# Side-chain substitutions in a minibinder against a Leeuwenhoekiella STAS/SEC14 protein

The binder covers a largely hydrophobic surface on a STAS/SEC14 domain-containing protein from Leeuwenhoekiella. Two helical stretches and an adjoining loop form this surface, and the 70-residue minibinder meets it with two helices of its own.

Target sequence: MLLDFSLSENSIGYIVEGTMDYKAVQELKGAILKKLEKHDSINLYLEDNNIDRFTLDAVFIAGIFPMQHKNQLNKIAMVTNRKWIHMIANFNKAVIGKDMRNFTTDRRTEAIAWIASD

Starting binder sequence: HLSKLVKKVIRLSIKFLKEIKEYAKEKREEAGGDEDALEELREEVAFLLINIVANLLRAITQQIKEELAQ

Modelled complex:
């Protein structure tokens, strides 16, 4: 589900619920590419709202797409209560050097404020 | 001859694999034979491993591009 950040035009928010599938990943990818037509880089707010399934094609696209656009992603907020998703964020932060921060869902407002504070 | 980036990603990947192994051990014990929980864990581990592979491929591809630009 796409979120509108009215205070930050170069930001995208997305909430994944239920199944993280091809459709969800393609929707986010399309929104990112569209923003990049008008901005050199963007900030990304990603929220896990009780994802219970992942499809293999979604996982593959999610792993490849950020690498293709690493210089076009600035701040990335990962909002989740799940340890294994925090583990991914910490690994990618160390590897890529992006300003990527983990937030639990009770700190959602802090994540939004940080993303919007450009 | 491996670039600094490739060596860094390999080192971080080895550390991350250890973290994934410990996480999987804890979650298998918590699942206690619950097949839905075990299937979820398998999907999580697959995602974690694919993320490592993607970062390794990116680092190697970057080195090849830099060498071809010479």
């Amino acid at each position: 589900m796409l979120l509108d950040f009215s205070l930050s035009e170069n930001s995208i928010g997305y909430i994944v619920e239920g199944t993280m599938d091809y459709k969800a990943v393609q929707e986010l990818k399309g929104a990112i590419l569209k923003k990049l037509e008008k901005h050199d880089s963007i900030n990304l707010y990603l929220e896990d709202n009780n994802i219970d399934r992942f499809t293999l094609d979604a996982v593959f696209i999610a792993g490849i797409f950020p690498m293709q656009h690493k210089n076009q992603l600035n701040k990335i907020a990962m909002v989740t209560n799940r340890k294994w998703i925090h583990m991914i964020a910490n690994f990618n932060k160390a590897v890529i050097g992006k300003d990527m921060r983990n937030f639990t869902t009770d700190r959602r407002t802090e994540a939004i404020a940080w993303i919007a504070s450009d | 001859h491996l670039s600094k980036l490739v060596k860094k990603v390999i080192r971080l990947s080895i550390k991350f694999l250890k973290e994934i192994k410990e996480y999987a051990k804890e979650k298998r014990e918590e699942a206690g034979g619950d097949e839905d929980a075990l299937e979820e864990l398998r999907e999580e581990v697959a995602f974690l491993l694919i993320n490592i592979v993607a970062n390794l491929l990116r680092a190697i591809t970057q080195q090849i591009k830099e060498e071809l630009a010479q």

On the target, one stretch carries L56, V59, F60, G63, I64, M67 and Q68, with F54 and T55 in the loop before it. The other carries K83, W84, M87, I88, F91, N92, A94 and V95.

All structures and outcomes here are computed predictions, with nothing measured in a laboratory. Each round makes substitutions in the running best, initially the starting binder, and compares the variant with it.

## Round 1: S13W

With S13W in helix 1, the binder is predicted to bind far worse. The serine only grazes target F91, and the tryptophan variant cannot be placed reliably on the target. The large ring may not fit, but there are no dependable contacts to confirm this.

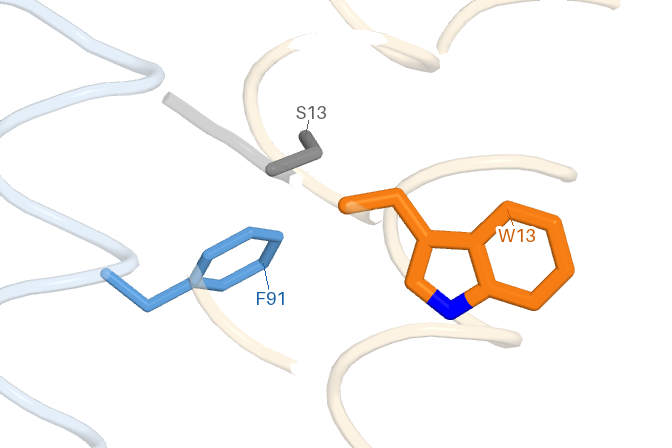
Binder substitution S13W beside target F91, with the old side chain gray, the new one orange and the target blue. Throughout, dashed lines are the polar contacts of just the one model drawn; the text counts only contacts that most of the models share.

## Round 2: F16I and A54L

Together, F16I and A54L leave predicted affinity about the same. In helix 1, isoleucine keeps the phenylalanine's contact with target F91 but loses target M87. In helix 2, alanine meets only target G63, whereas leucine also reaches F60 and I64. A loss and a gain may cancel, or both may matter little. Neither is retained.

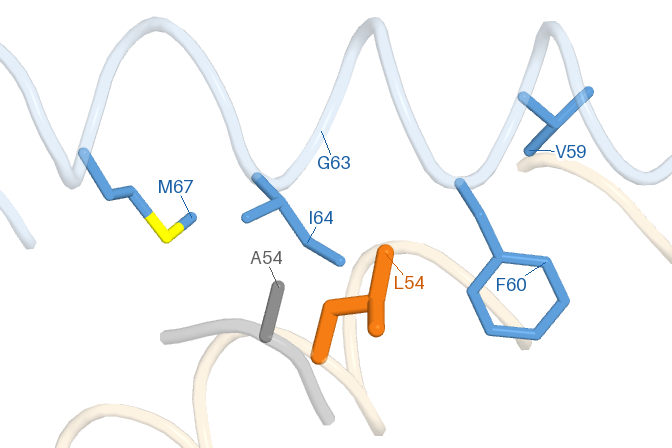
A54L among target V59, F60, G63, I64 and M67.

## Round 3: Y23E

Y23E, in helix 1, weakens the modelled interaction. Tyrosine lies against target K83, W84 and M87; glutamate forms a salt bridge with K83 but no longer reaches W84. The charge pair apparently does not make up for the smaller nonpolar surface.

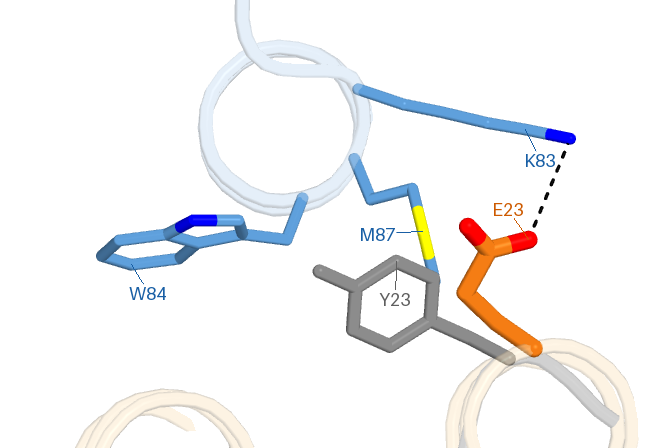
Y23E with target K83, W84 and M87.

## Round 4: L12M and S13V

The helix 1 pair L12M and S13V makes the design less likely to bind, by the model. Leucine touches target F91, A94 and V95, and methionine gives up F91, although the new valine rests against that ring more fully than serine does. Either substitution could be responsible for the decline.

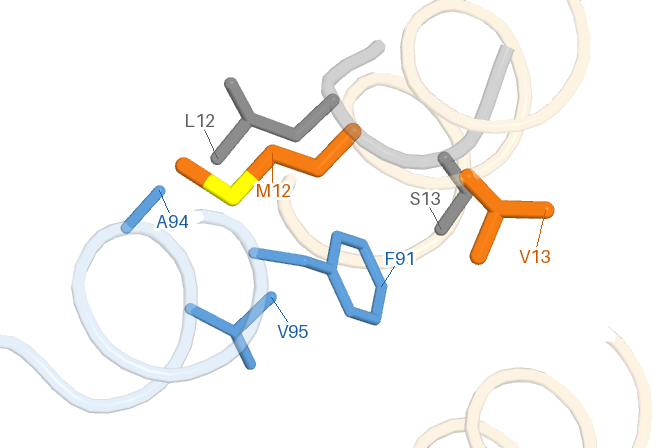
L12M and S13V near target F91, A94 and V95.

## Round 5: I20V and N51T

Combining I20V with N51T has little effect on predicted affinity, and the pair is set aside. Position 20, in helix 1, only brushes target M87 with either side chain. In helix 2, threonine trades the asparagine's hydrogen bond to target N92 for contact with target F91, which suggests that this bond is replaceable.

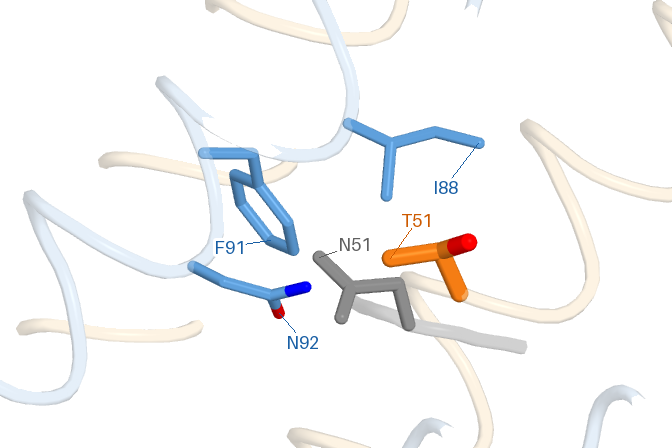
N51T alongside target I88, F91 and N92.

## Round 6: L12N and Y23V

When helix 1 carries L12N and Y23V, predicted affinity decreases sharply. Asparagine loses the leucine's contact with target A94, and valine keeps target M87 but falls short of K83 and W84. Hydrogen bonds from binder K8 and N51 also disappear. Poorer hydrophobic coverage at both ends of this target helix is a plausible cause, though the two effects cannot be separated.

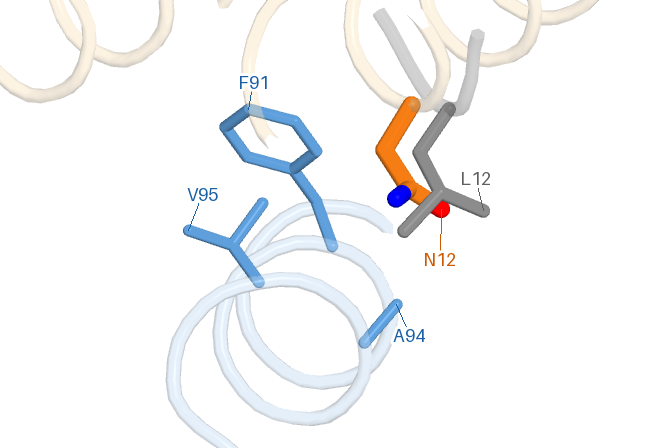
L12N facing target F91, A94 and V95.

## Round 7: I52V

I52V, in helix 2, is predicted to bind about as well as the running best, which stays in place. Both side chains touch target F91, so the extra carbon of isoleucine seems to add little.

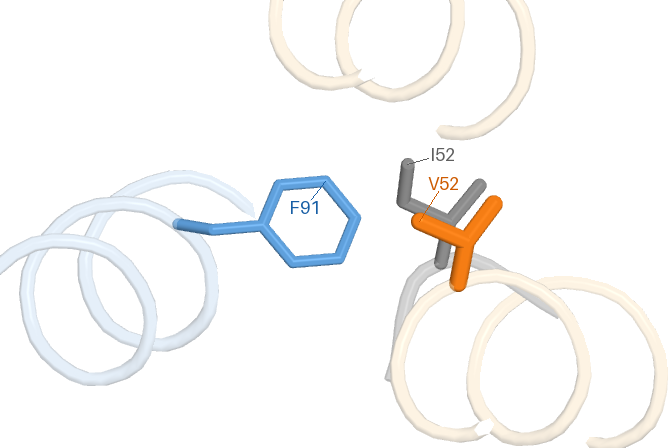
I52V next to target F91.

## Round 8: L12F

The modelled interaction holds roughly steady with L12F, which is not adopted. Like leucine, phenylalanine covers target F91, A94 and V95, suggesting room for a larger hydrophobic group. Binder K8 loses its hydrogen bond to the backbone of target A94, while binder L48 picks up target M87.

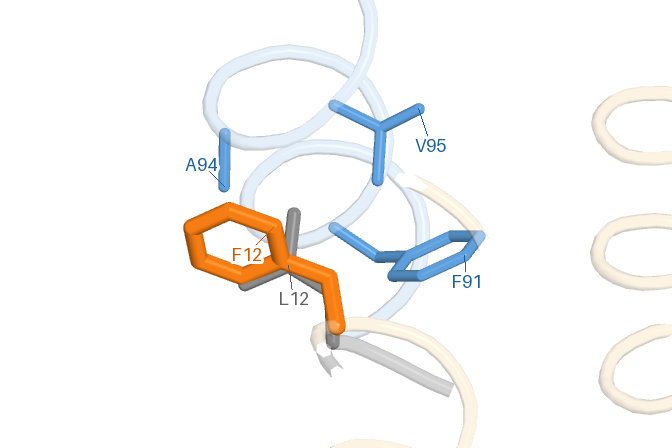
L12F with target F91, A94 and V95.

## Round 9: L12I and E44V

L12I with E44V also leaves predicted affinity essentially unchanged. Isoleucine preserves the contacts with target F91, A94 and V95. In helix 2, valine still touches target W84 but cannot accept a hydrogen bond from it as glutamate does, so that bond appears dispensable. The starting binder remains the running best.

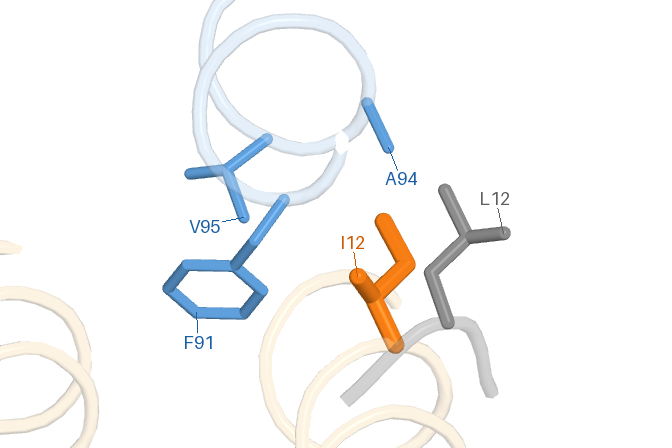
L12I beside target F91, A94 and V95.

## Round 10: L48W

The helix 2 variant L48W is predicted to bind worse. Leucine sits against target W84 and I88, whereas tryptophan leaves W84 and lies against I88 and F91. Binder F16 also shifts from target M87 to N90, so the bulky, rigid ring may disturb the packing around it.

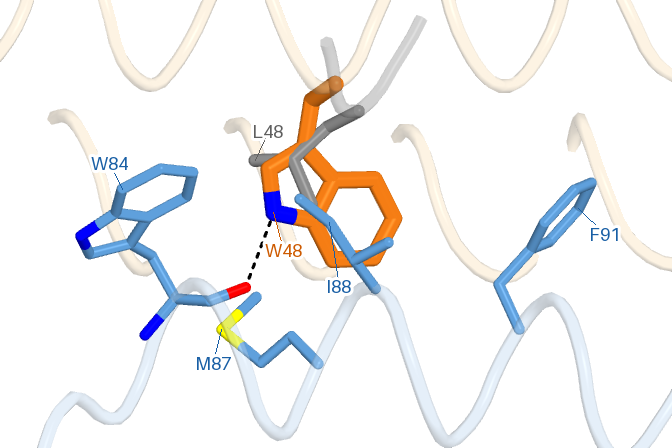
L48W among target W84, M87, I88 and F91.

## Round 11: L48M and N51V

With L48M and N51V, the modelled interaction gets much stronger, and this variant becomes the running best. Methionine keeps target W84 and I88 and adds M87. Valine gives up the hydrogen bond to target N92 and settles against target I88 and F91, while binder N55 moves its hydrogen bond from target N92 to the backbone of target G63.

A flexible nonpolar chain and a compact one probably suit this hydrophobic center, where burying an amide can be costly. Neither substitution is tested alone, so the gain belongs to the pair.

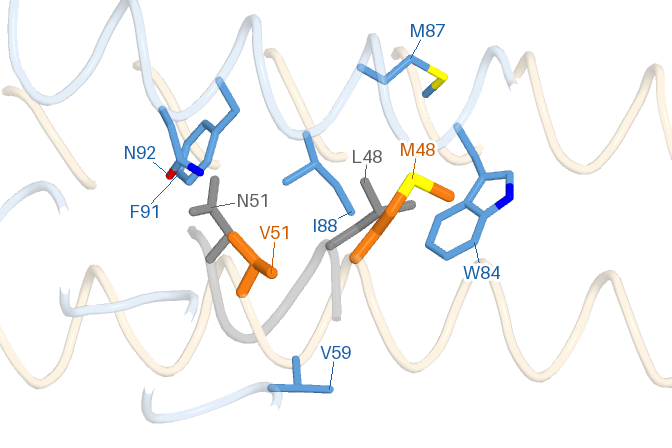
N51V and L48M with target V59, W84, M87, I88, F91 and N92.

## Round 12: I50T

Predicted affinity increases with I50T, in helix 2, and the substitution is carried forward. Isoleucine touches target L56, V59 and F60, while threonine keeps only V59 and F60. Binder I52 and A54 lose contacts too, so the contacts do not explain the improvement.

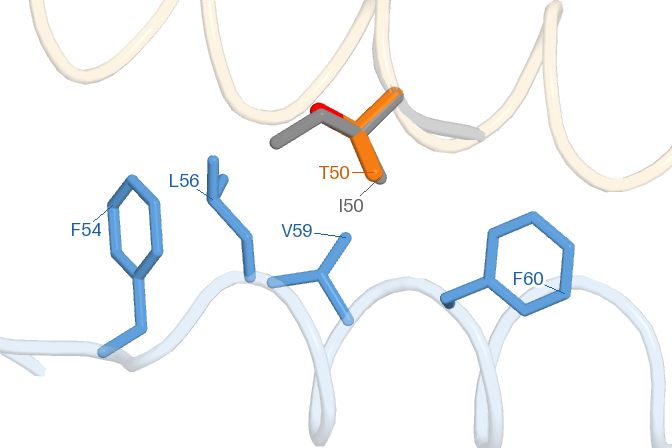
I50T near target F54, L56, V59 and F60.

## Round 13: Y23L

Y23L leaves the design about as likely to bind, by the model, and tyrosine stays. Leucine meets the same target K83, W84 and M87, although binder E26 loses a salt bridge to target K83. Set beside the glutamate and valine variants, this suggests that nonpolar reach matters more here than an aromatic ring.

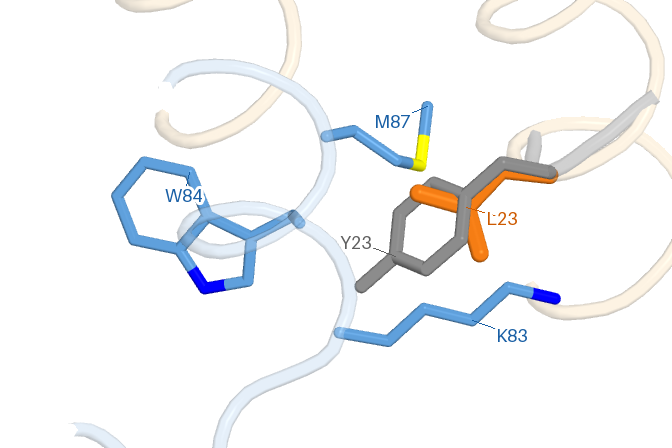
Y23L facing target K83, W84 and M87.

## Round 14: K8V

Predicted affinity hardly moves with K8V, in helix 1, so lysine is retained. It touches target V95 and donates hydrogen bonds to the backbone of target A94 and V95, whereas valine makes no persistent contact. These peripheral bonds may be worth little because water competes for them.

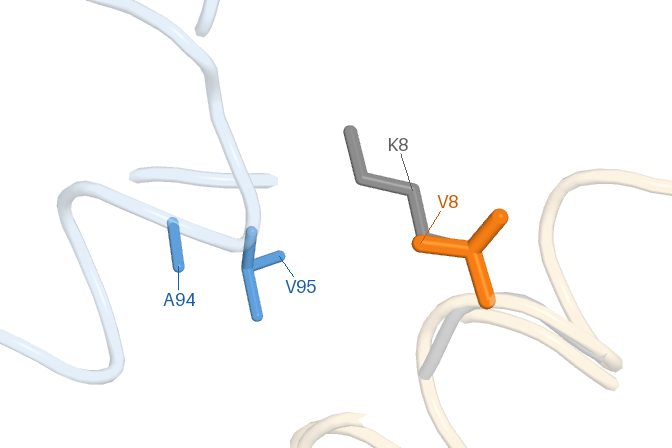
K8V with target A94 and V95.

## Round 15: R58Y

After R58Y, in helix 2, the binder is predicted to bind better and becomes the running best. Arginine lies along target I64, M67 and Q68, and tyrosine retains M67 and Q68. Elsewhere, binder L5 gains target M67 and binder F47 exchanges target M20 for L56, while binder E44 loses its hydrogen bond to target W84.

An aromatic ring may suit the target methionine. Removing a positive charge could also help, since the arginine is near target K70 in the starting complex.

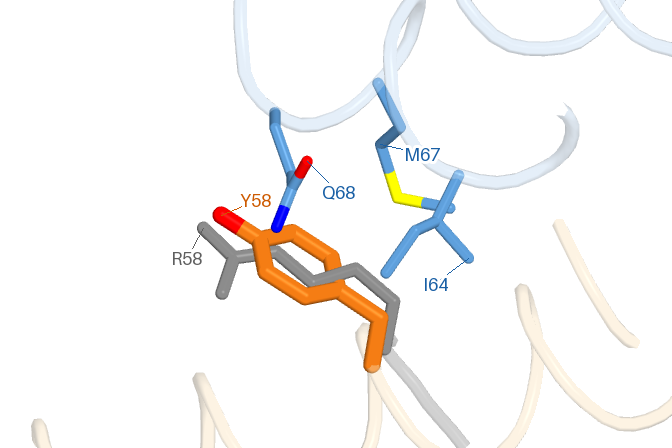
R58Y alongside target I64, M67 and Q68.

## Round 16: T50Q

T50Q makes the modelled interaction much weaker, and threonine stays. In the running best it touches target F60, whereas glutamine meets target V59 instead. Binder V51 loses contact with target G63, and binder N55 loses its hydrogen bond to that residue's backbone. The longer polar chain may alter how helix 2 is seated.

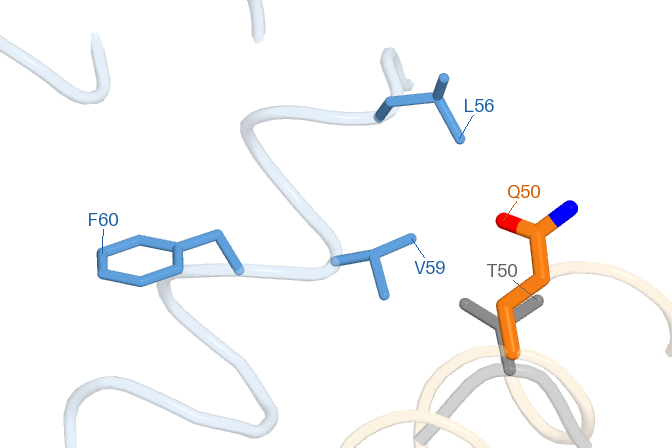
T50Q beside target L56, V59 and F60.

## Round 17: L12Y

L12Y brings no appreciable change in predicted affinity and is not kept. Tyrosine covers target F91, A94 and V95 as leucine does. As with phenylalanine and isoleucine, covering this patch with nonpolar surface seems to matter more than exact shape.

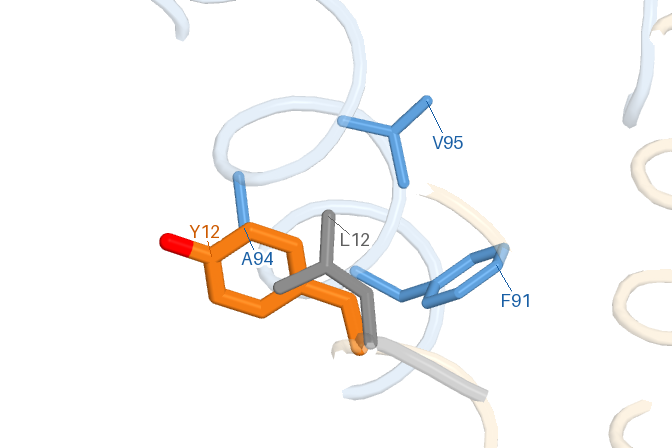
L12Y near target F91, A94 and V95.

## The design with L48M, I50T, N51V and R58Y

The best variant overall comes from round 15. It is predicted to bind far better than the starting binder, and its interface is modelled with confidence.

Final binder sequence: HLSKLVKKVIRLSIKFLKEIKEYAKEKREEAGGDEDALEELREEVAFMLTVIVANLLYAITQQIKEELAQ

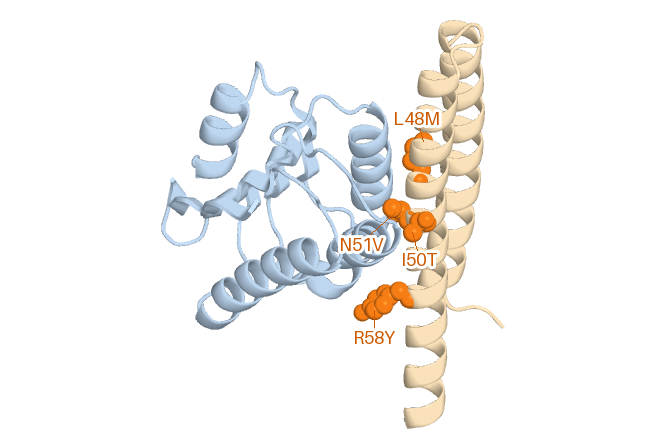
The whole final complex, with the target pale blue, the binder pale orange and side chains that differ from the start as orange spheres.

## What the predictions favor

The predictions favor a nonpolar center on binder helix 2, with flexible M48 and compact V51, supported as a pair, covering target W84, M87, I88 and F91. Binder F47 spans target F54, L56, V59 and W84, and binder N55 bonds to the backbone of target G63, though neither is varied. Along the same helix, a small threonine is preferred at position 50 beside target F60, and tyrosine is preferred to arginine at position 58 against target M67 and Q68.

On binder helix 1, F16 adjoins the hydrophobic center. Position 12 accepts leucine, isoleucine, phenylalanine or tyrosine over target F91, A94 and V95, and position 23 accepts tyrosine or leucine near target K83 and M87. Hydrogen bonds from binder K8 and E44 appear optional.

The binder substitutions to avoid, by these predictions, are tryptophan at 13 or 48, glutamate at 23 and glutamine at 50, along with the pairs L12M with S13V and L12N with Y23V. Overall, the modelled surface favors well-fitted nonpolar side chains over sheer bulk or added charge.